# Binder Design on a Helix, a Loop and a Strand: a DUF806 Family Protein

The surface covered here has three parts: one face of a target helix, a loop rich in arginine and glycine, and the strand residues beside them. The target is a DUF806 family protein from Fructobacillus sp. CRL 2054. The binder is a 71-residue miniprotein that lays its second helix across this surface.

Target sequence: MTALSNLYGLLDGHFDWVDNTYIKAIPDDAPNNSTFIFMRDSTQQLKDFGSNAFRSMQYDLEIQIYYSTESELDYDSVELNLMRFLISNGYVIETVRGRIQDPDTAQDYQTIIVGKTERGI

Starting binder sequence: SRYRLSVEVEGADPGSPPYRELRRAAADLAGAPEGERQEALQEFDRAKLLLLLSLPPDVPPKVSERYEEVN

Folding the sequences together gives this model.
Amino acid sequence: MTALSNLYGLLDGHFDWVDNTYIKAIPDDAPNNSTFIFMRDSTQQLKDFGSNAFRSMQYDLEIQIYYSTESELDYDSVELNLMRFLISNGYVIETVRGRIQDPDTAQDYQTIIVGKTERGI
Amino acid sequence: SRYRLSVEVEGADPGSPPYRELRRAAADLAGAPEGERQEALQEFDRAKLLLLLSLPPDVPPKVSERYEEVN
Repeated sequence: MTALSNLYGLLDGHFDWVDNTYIKAIPDDAPNNSTFIFMRDSTQQLKDFGSNAFRSMQYDLEIQIYYSTESELDYDSVELNLMRFLISNGYVIETVRGRIQDPDTAQDYQTIIVGKTERGI
Repeated sequence: SRYRLSVEVEGADPGSPPYRELRRAAADLAGAPEGERQEALQEFDRAKLLLLLSLPPDVPPKVSERYEEVN
């Protein structure tokens, strides 16, 4: 079970304002009149006490929220709800990049990076 | 004439570090040259969201933004 698949299972179908949830790649035919969440692995960093032992791993996951070009959502409200939901499920919000417009699709999108350290016994 | 973007967030401590960051981002946006305005807007939106995230989850966020001419 991977960190990405766990995040997908958590988010897919959870929020009624999200039309589709994608992992690893956005489909070429994803319509720009839909609101979707895209997620992928960002970074994995090892924490160790020695060169050949691993006690924990930090998993960084990238989440992108693309809004429909026809969206009437309050972006701040839905993003705040998403981030609070992730925090309540043990994620740390590491980075919020701020919304920009995708020049190819004309969709506004937000990027956040989340982390969750898996603690070993 | 010069302009100022004032931002008020109900329930936030005006002296807190995230609020100070938001006021700085607002000042940067209001003073941004045309070529830097999109980046300044992105930073302002980001700072606003981070302040809202720092508030207790049971407080509905209320944000007031005013664009004012300053002599």

The target helix offers D76, E79, L80, M83, R84 and I87, a mix of charged and greasy side chains. The loop offers R97, G98 and R99, with V96 and I100 on either side. In the starting design, binder residues Q42 and R46 reach the loop region, K48 pairs with D76, and L49, L52 and L53 cover the greasy part of the target helix.

All structures here are modelled, and whether a change helps or hurts binding is likewise a computer prediction that no experiment has checked.

Each round asks about one mutation, made on the working design, which is the best version so far.

## The loop and the near end of the target helix

What happens with D45->S? D45 sits on the binder's second helix and makes only slight contact with the target's R99.

Result: the mutation is computed to be highly favorable, and S45 joins the working design. S45 now hydrogen-bonds to the backbone of R99 and rests against that residue, while K48 also packs against D76. A small, uncharged polar side chain probably suits this spot.

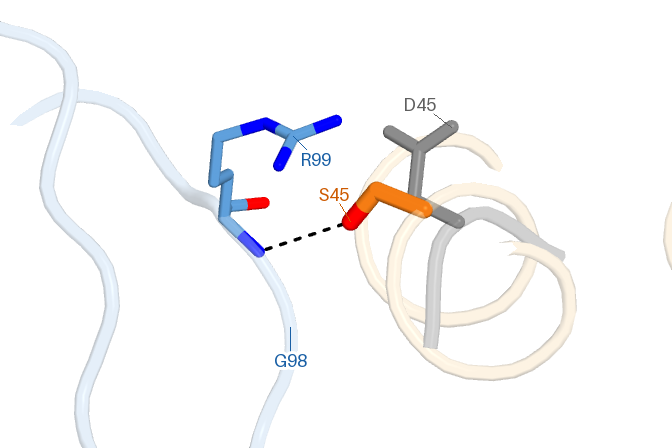
Close-up of D45->S with target residues G98 and R99; the old side chain is gray, the new one orange and the target blue. Each close-up shows one of several predicted models, with close polar atoms joined by dashes; some don't hold up in repeat predictions, and the text doesn't count them.

What does K48->H do? K48, on the same helix, packs against the target's D76 and forms a salt bridge with it, though its positive charge also lies near R99.

Result: a large predicted loss, so K48 stays. The model no longer settles on a reliable placement for the binder. Histidine is mostly uncharged at neutral pH, so the pairing with D76 is probably weakened or lost.

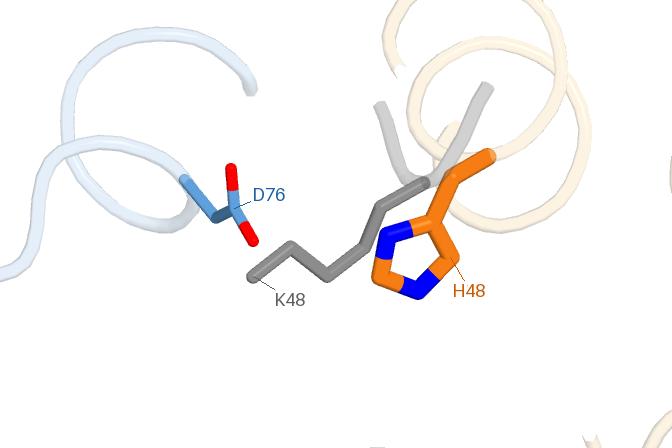
Close-up of K48->H with target residue D76.

How does Q42->D fare? The side chain of Q42 hydrogen-bonds to the backbone of R97 and G98, and it packs against G98, R99 and I100.

Result: this is a far poorer predicted binder, and Q42 is retained. D42 keeps a bond to the backbone of G98 and touches R97, but the bond to R97's backbone and the contacts with R99 and I100 are gone. A charged side chain also holds water more tightly than a neutral one, which may add to the cost.

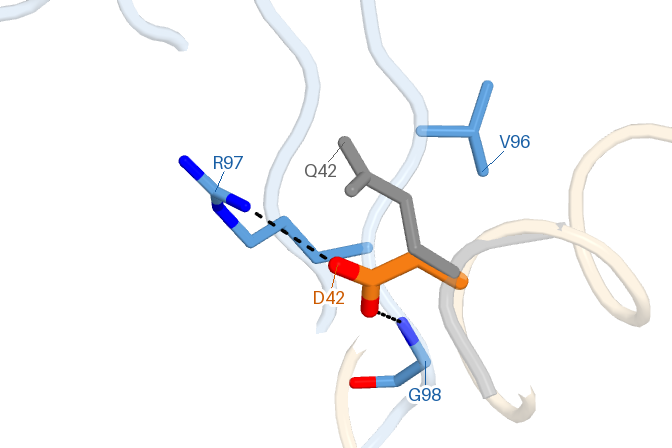
Close-up of Q42->D, the old binder laid onto the new pose, with target residues V96, R97 and G98.

What about L41->V? L41 lies at the margin of the interface, where it grazes R99.

Result: the variant is predicted to bind more weakly, and L41 remains. V41 has no lasting contact with the target. Valine is smaller, so it may simply offer less greasy surface, though such a light contact explains little by itself.

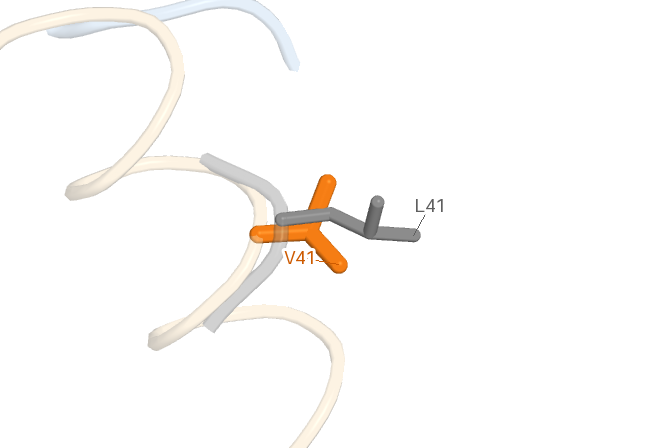
Close-up of L41->V; no target residue is close enough to be drawn.

Can an aromatic ring replace the lysine, as in K48->Y? K48 still packs against D76 and pairs with its charge.

Result: the mutation is predicted to be severely damaging, and the working design is unchanged. Again no dependable placement emerges. Tyrosine has a ring and a hydroxyl but no positive charge to offer D76, the likely weakness it shares with histidine.

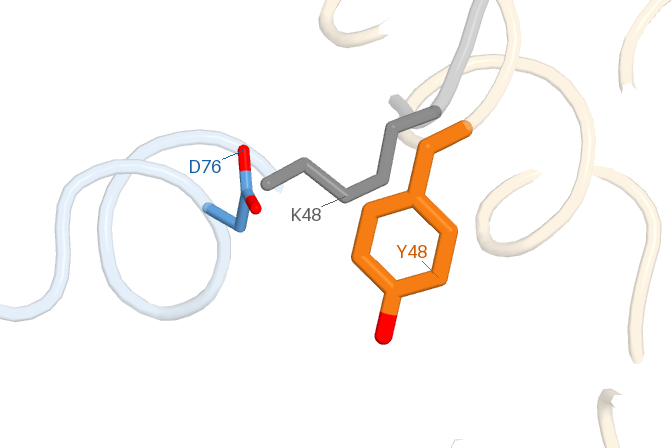
Close-up of K48->Y with target residue D76.

## The binder's first strand

Does E8->N matter? E8 is on the binder's first strand and has no steady contact with the target.

Result: the mutation is predicted to be tolerated, with binding about level, and E8 is kept. N8 makes no steady contact either, which fits a position that takes no direct part in the interface.

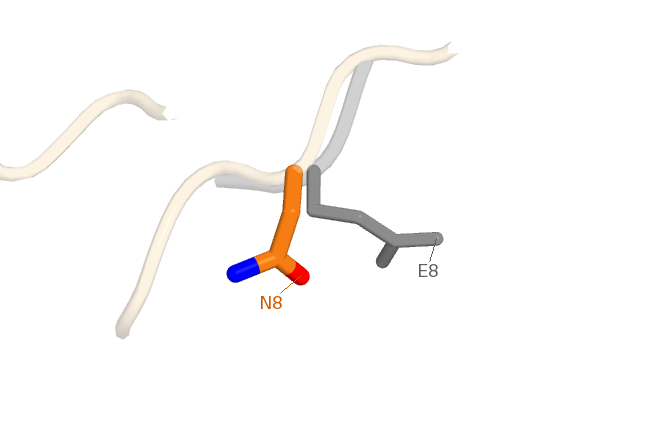
Close-up of E8->N; no target residue is close enough to be drawn.

## The greasy face of the target helix

What follows from L49->R? L49 packs against the target's E79, L80 and M83.

Result: the change is computed to be strongly unfavorable, so L49 stays. The binder has no trustworthy placement in the model. E79 might have welcomed a positive charge, but placing one beside L80 and M83 probably costs more than it returns.

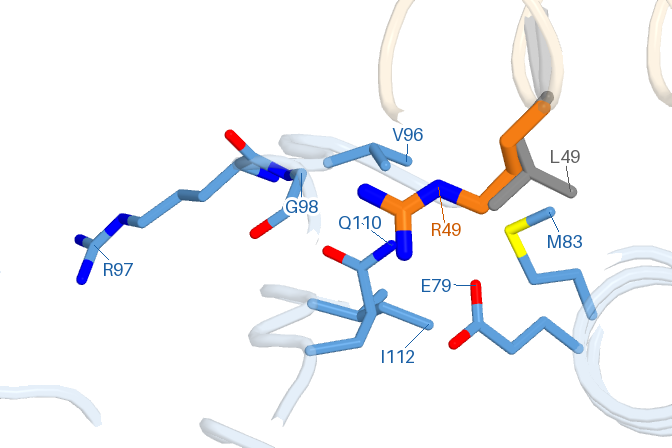
Close-up of L49->R, the variant laid onto the earlier design's pose, with target residues E79, M83, V96, R97, G98, Q110 and I112.

And L49->M, at the same place? The leucine being replaced still covers E79, L80 and M83.

Result: this is a better predicted binder, and M49 enters the working design. M49 keeps all three contacts and adds D76. Nearby, L52 now packs against D76 and L53 against I93. Methionine is greasy like leucine but longer and more flexible, which may let it cover more of the helix.

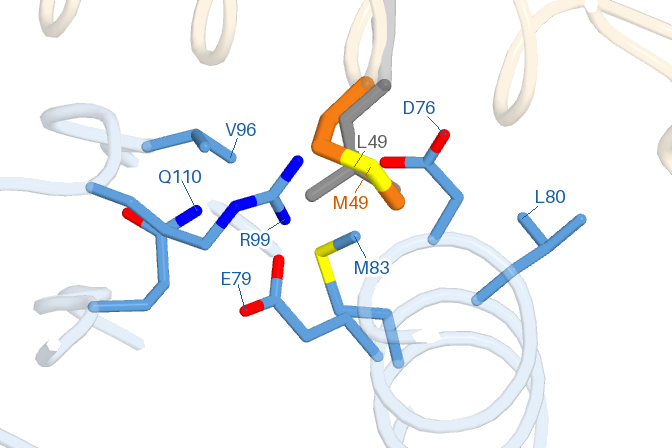
Close-up of L49->M with target residues D76, E79, L80, M83, V96, R99 and Q110.

## The binder's loop beside R84

What does P60->M change? P60 is in the loop after the binder's second helix and has no steady contact with the target.

Result: a predicted gain, and M60 is carried forward. M60 lightly touches S77, L80, N81 and R84. Around it, the backbones of P56 and V59 now hydrogen-bond to R84, replacing those of L52 and L55, and L53 trades L80 for I87. With so many small shifts, the contacts do not single out a cause.

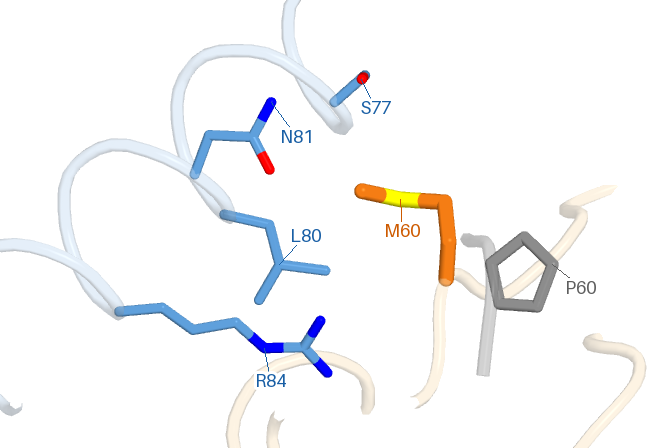
Close-up of P60->M with target residues S77, L80, N81 and R84.

Does a polar side chain serve here, as in M60->N? M60 has only its light touches on S77, L80, N81 and R84.

Result: no real change is predicted, and the working design keeps M60. N60 has no steady contact with the target, so methionine's own touches probably contribute little. Losing the rigid proline may matter more than what replaces it.

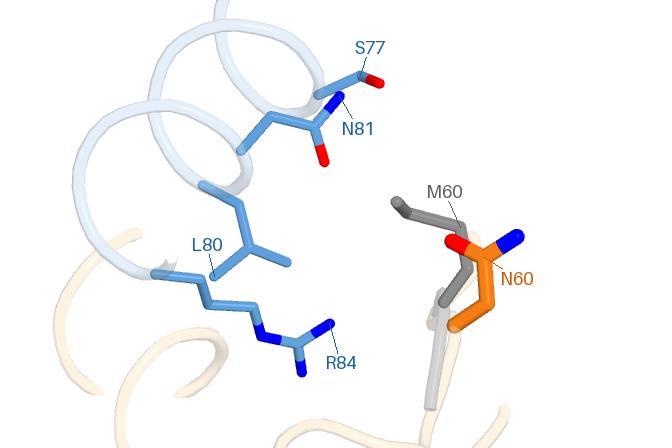
Close-up of M60->N with target residues S77, L80, N81 and R84.

## Back along the binder's second helix

What does L53->R do? L53 packs against three greasy target residues: M83, I87 and I93.

Result: the variant is predicted to bind far more weakly, and L53 stays. The model gives no convincing placement. A positive charge is a poor match for a greasy pocket such as this one.

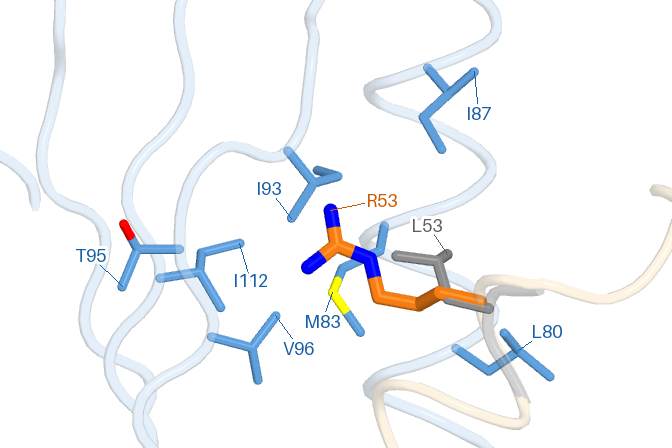
Close-up of L53->R, the variant laid onto the earlier design's pose, with target residues L80, M83, I87, I93, T95, V96 and I112.

With the other mutations now in place, what does S45->D do? S45 hydrogen-bonds to the backbone of R99 and packs against it.

Result: a large predicted loss, so S45 remains. D45 forms a salt bridge with R99 and touches G98, but the bond to R99's backbone disappears and Q42 no longer packs against R99. The new charge pairing apparently does not repay what is lost.

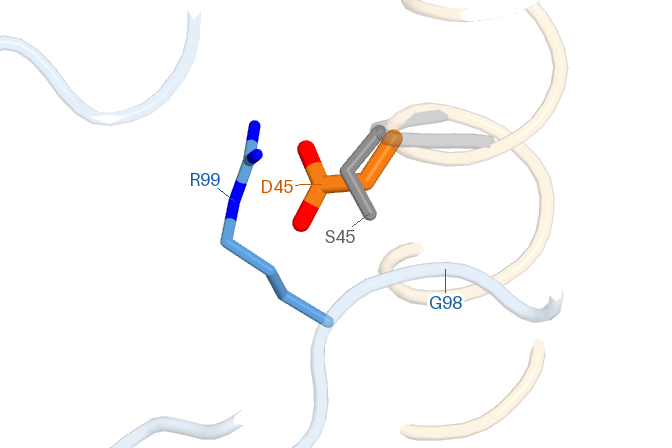
Close-up of S45->D with target residues G98 and R99.

How does L52->K behave? L52 packs against the target's L80.

Result: the mutation is computed to be very unfavorable, and L52 is kept. No reliable placement survives. Lysine's charge probably sits badly against greasy L80, even with acidic D76 nearby.

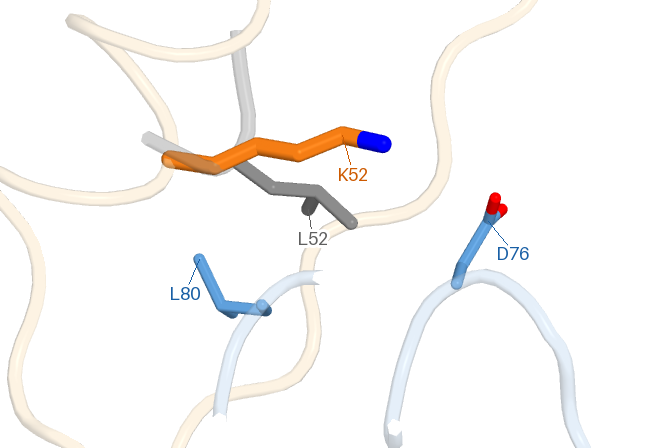
Close-up of L52->K with target residues D76 and L80.

Is the methionine still useful, or does M49->L serve as well? M49 covers D76, E79, L80 and M83.

Result: this is a poorer predicted binder, so M49 stays. L49 keeps only M83, and the whole binder shifts: Q42 gives up its bonds to the backbone of R97 and G98, while Q38 gains one to R97. Leucine's shorter reach is a plausible cause.

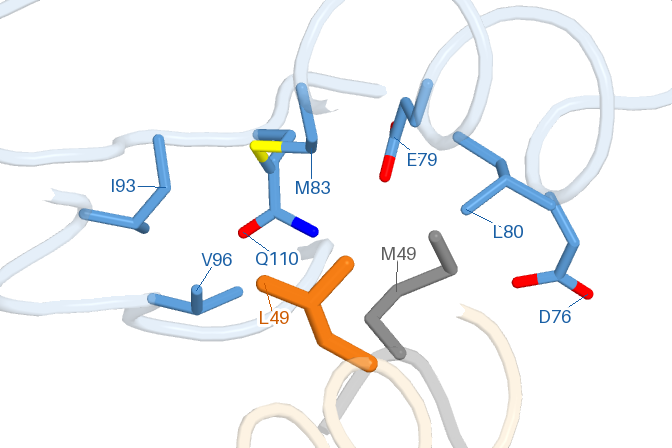
Close-up of M49->L with target residues D76, E79, L80, M83, I93, V96 and Q110.

What if the greasy side chain changes shape, as in L53->I? L53 rests on M83, I87 and I93.

Result: binding is predicted to stay about level, and L53 is retained. I53 holds M83 and I87 but loses I93. The side chain is still greasy, which seems to be the main requirement.

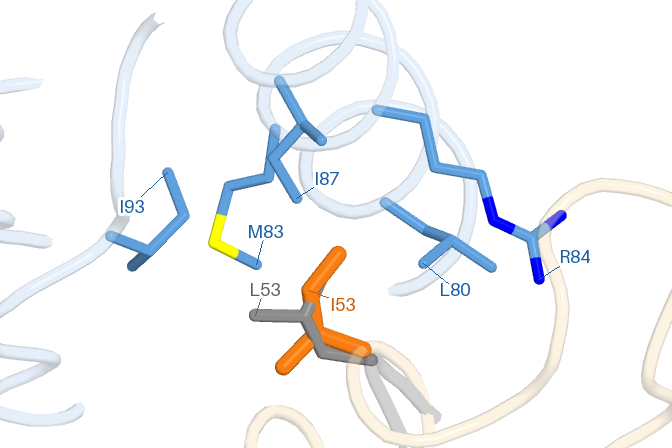
Close-up of L53->I with target residues L80, M83, R84, I87 and I93.

Can a smaller polar residue stand in at the loop, as in Q42->T? Q42 bonds to the backbone of R97 and G98 and packs against G98, R99 and I100.

Result: the swap is predicted to be neutral, and Q42 stays. T42 bonds instead to the backbone of R99 and packs against G98 and R99, while L53 loses I87. Threonine is polar and uncharged, like glutamine, which may be why it holds up.

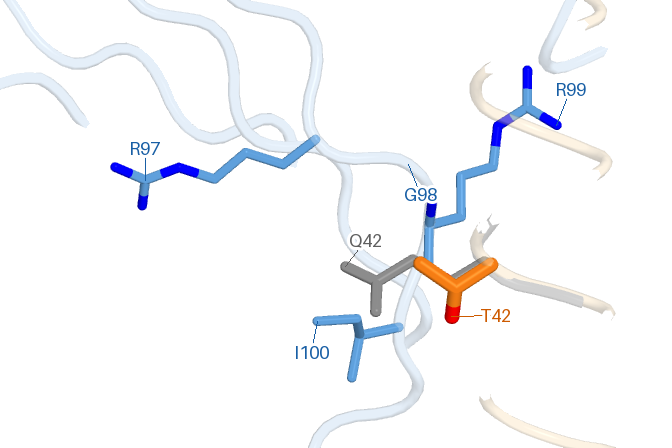
Close-up of Q42->T with target residues R97, G98, R99 and I100.

## The finished interface

The overall best is the working design with D45->S, L49->M and P60->M. It is predicted to bind far more tightly than the starting design.

Final binder sequence: SRYRLSVEVEGADPGSPPYRELRRAAADLAGAPEGERQEALQEFSRAKMLLLLSLPPDVMPKVSERYEEVN

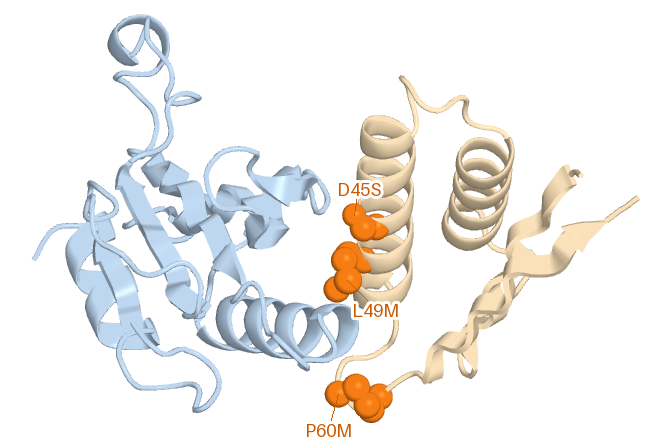
The whole final complex, target pale blue and binder pale orange, with the side chains that differ from the start as orange spheres.

## What this target wants from a binder

The predictions favor a binder helix with a polar end and a greasy end. Facing the target's loop, position 42 favors an uncharged polar side chain: glutamine and threonine come out level, and aspartate does badly. Position 45 favors small, uncharged serine over aspartate, a preference seen in both directions. In these two places, the nearby arginines are a poor reason to add a negative charge.

Position 48 favors lysine, whose charge pairs with D76; neither histidine nor tyrosine replaces it. Next to it, position 49 favors methionine over leucine, also in both directions, and arginine is to be avoided. Positions 52 and 53 want greasy side chains against L80 and the M83, I87 and I93 patch. Leucine or isoleucine serves at 53, while a positive charge at either position is predicted to be damaging. At the margin, position 41 favors leucine over valine.

Position 60 is less clear. Methionine is predicted to improve on proline, and asparagine matches methionine, so the side chain itself may matter little. R46 and L50 also touch the target, but no mutation tests them.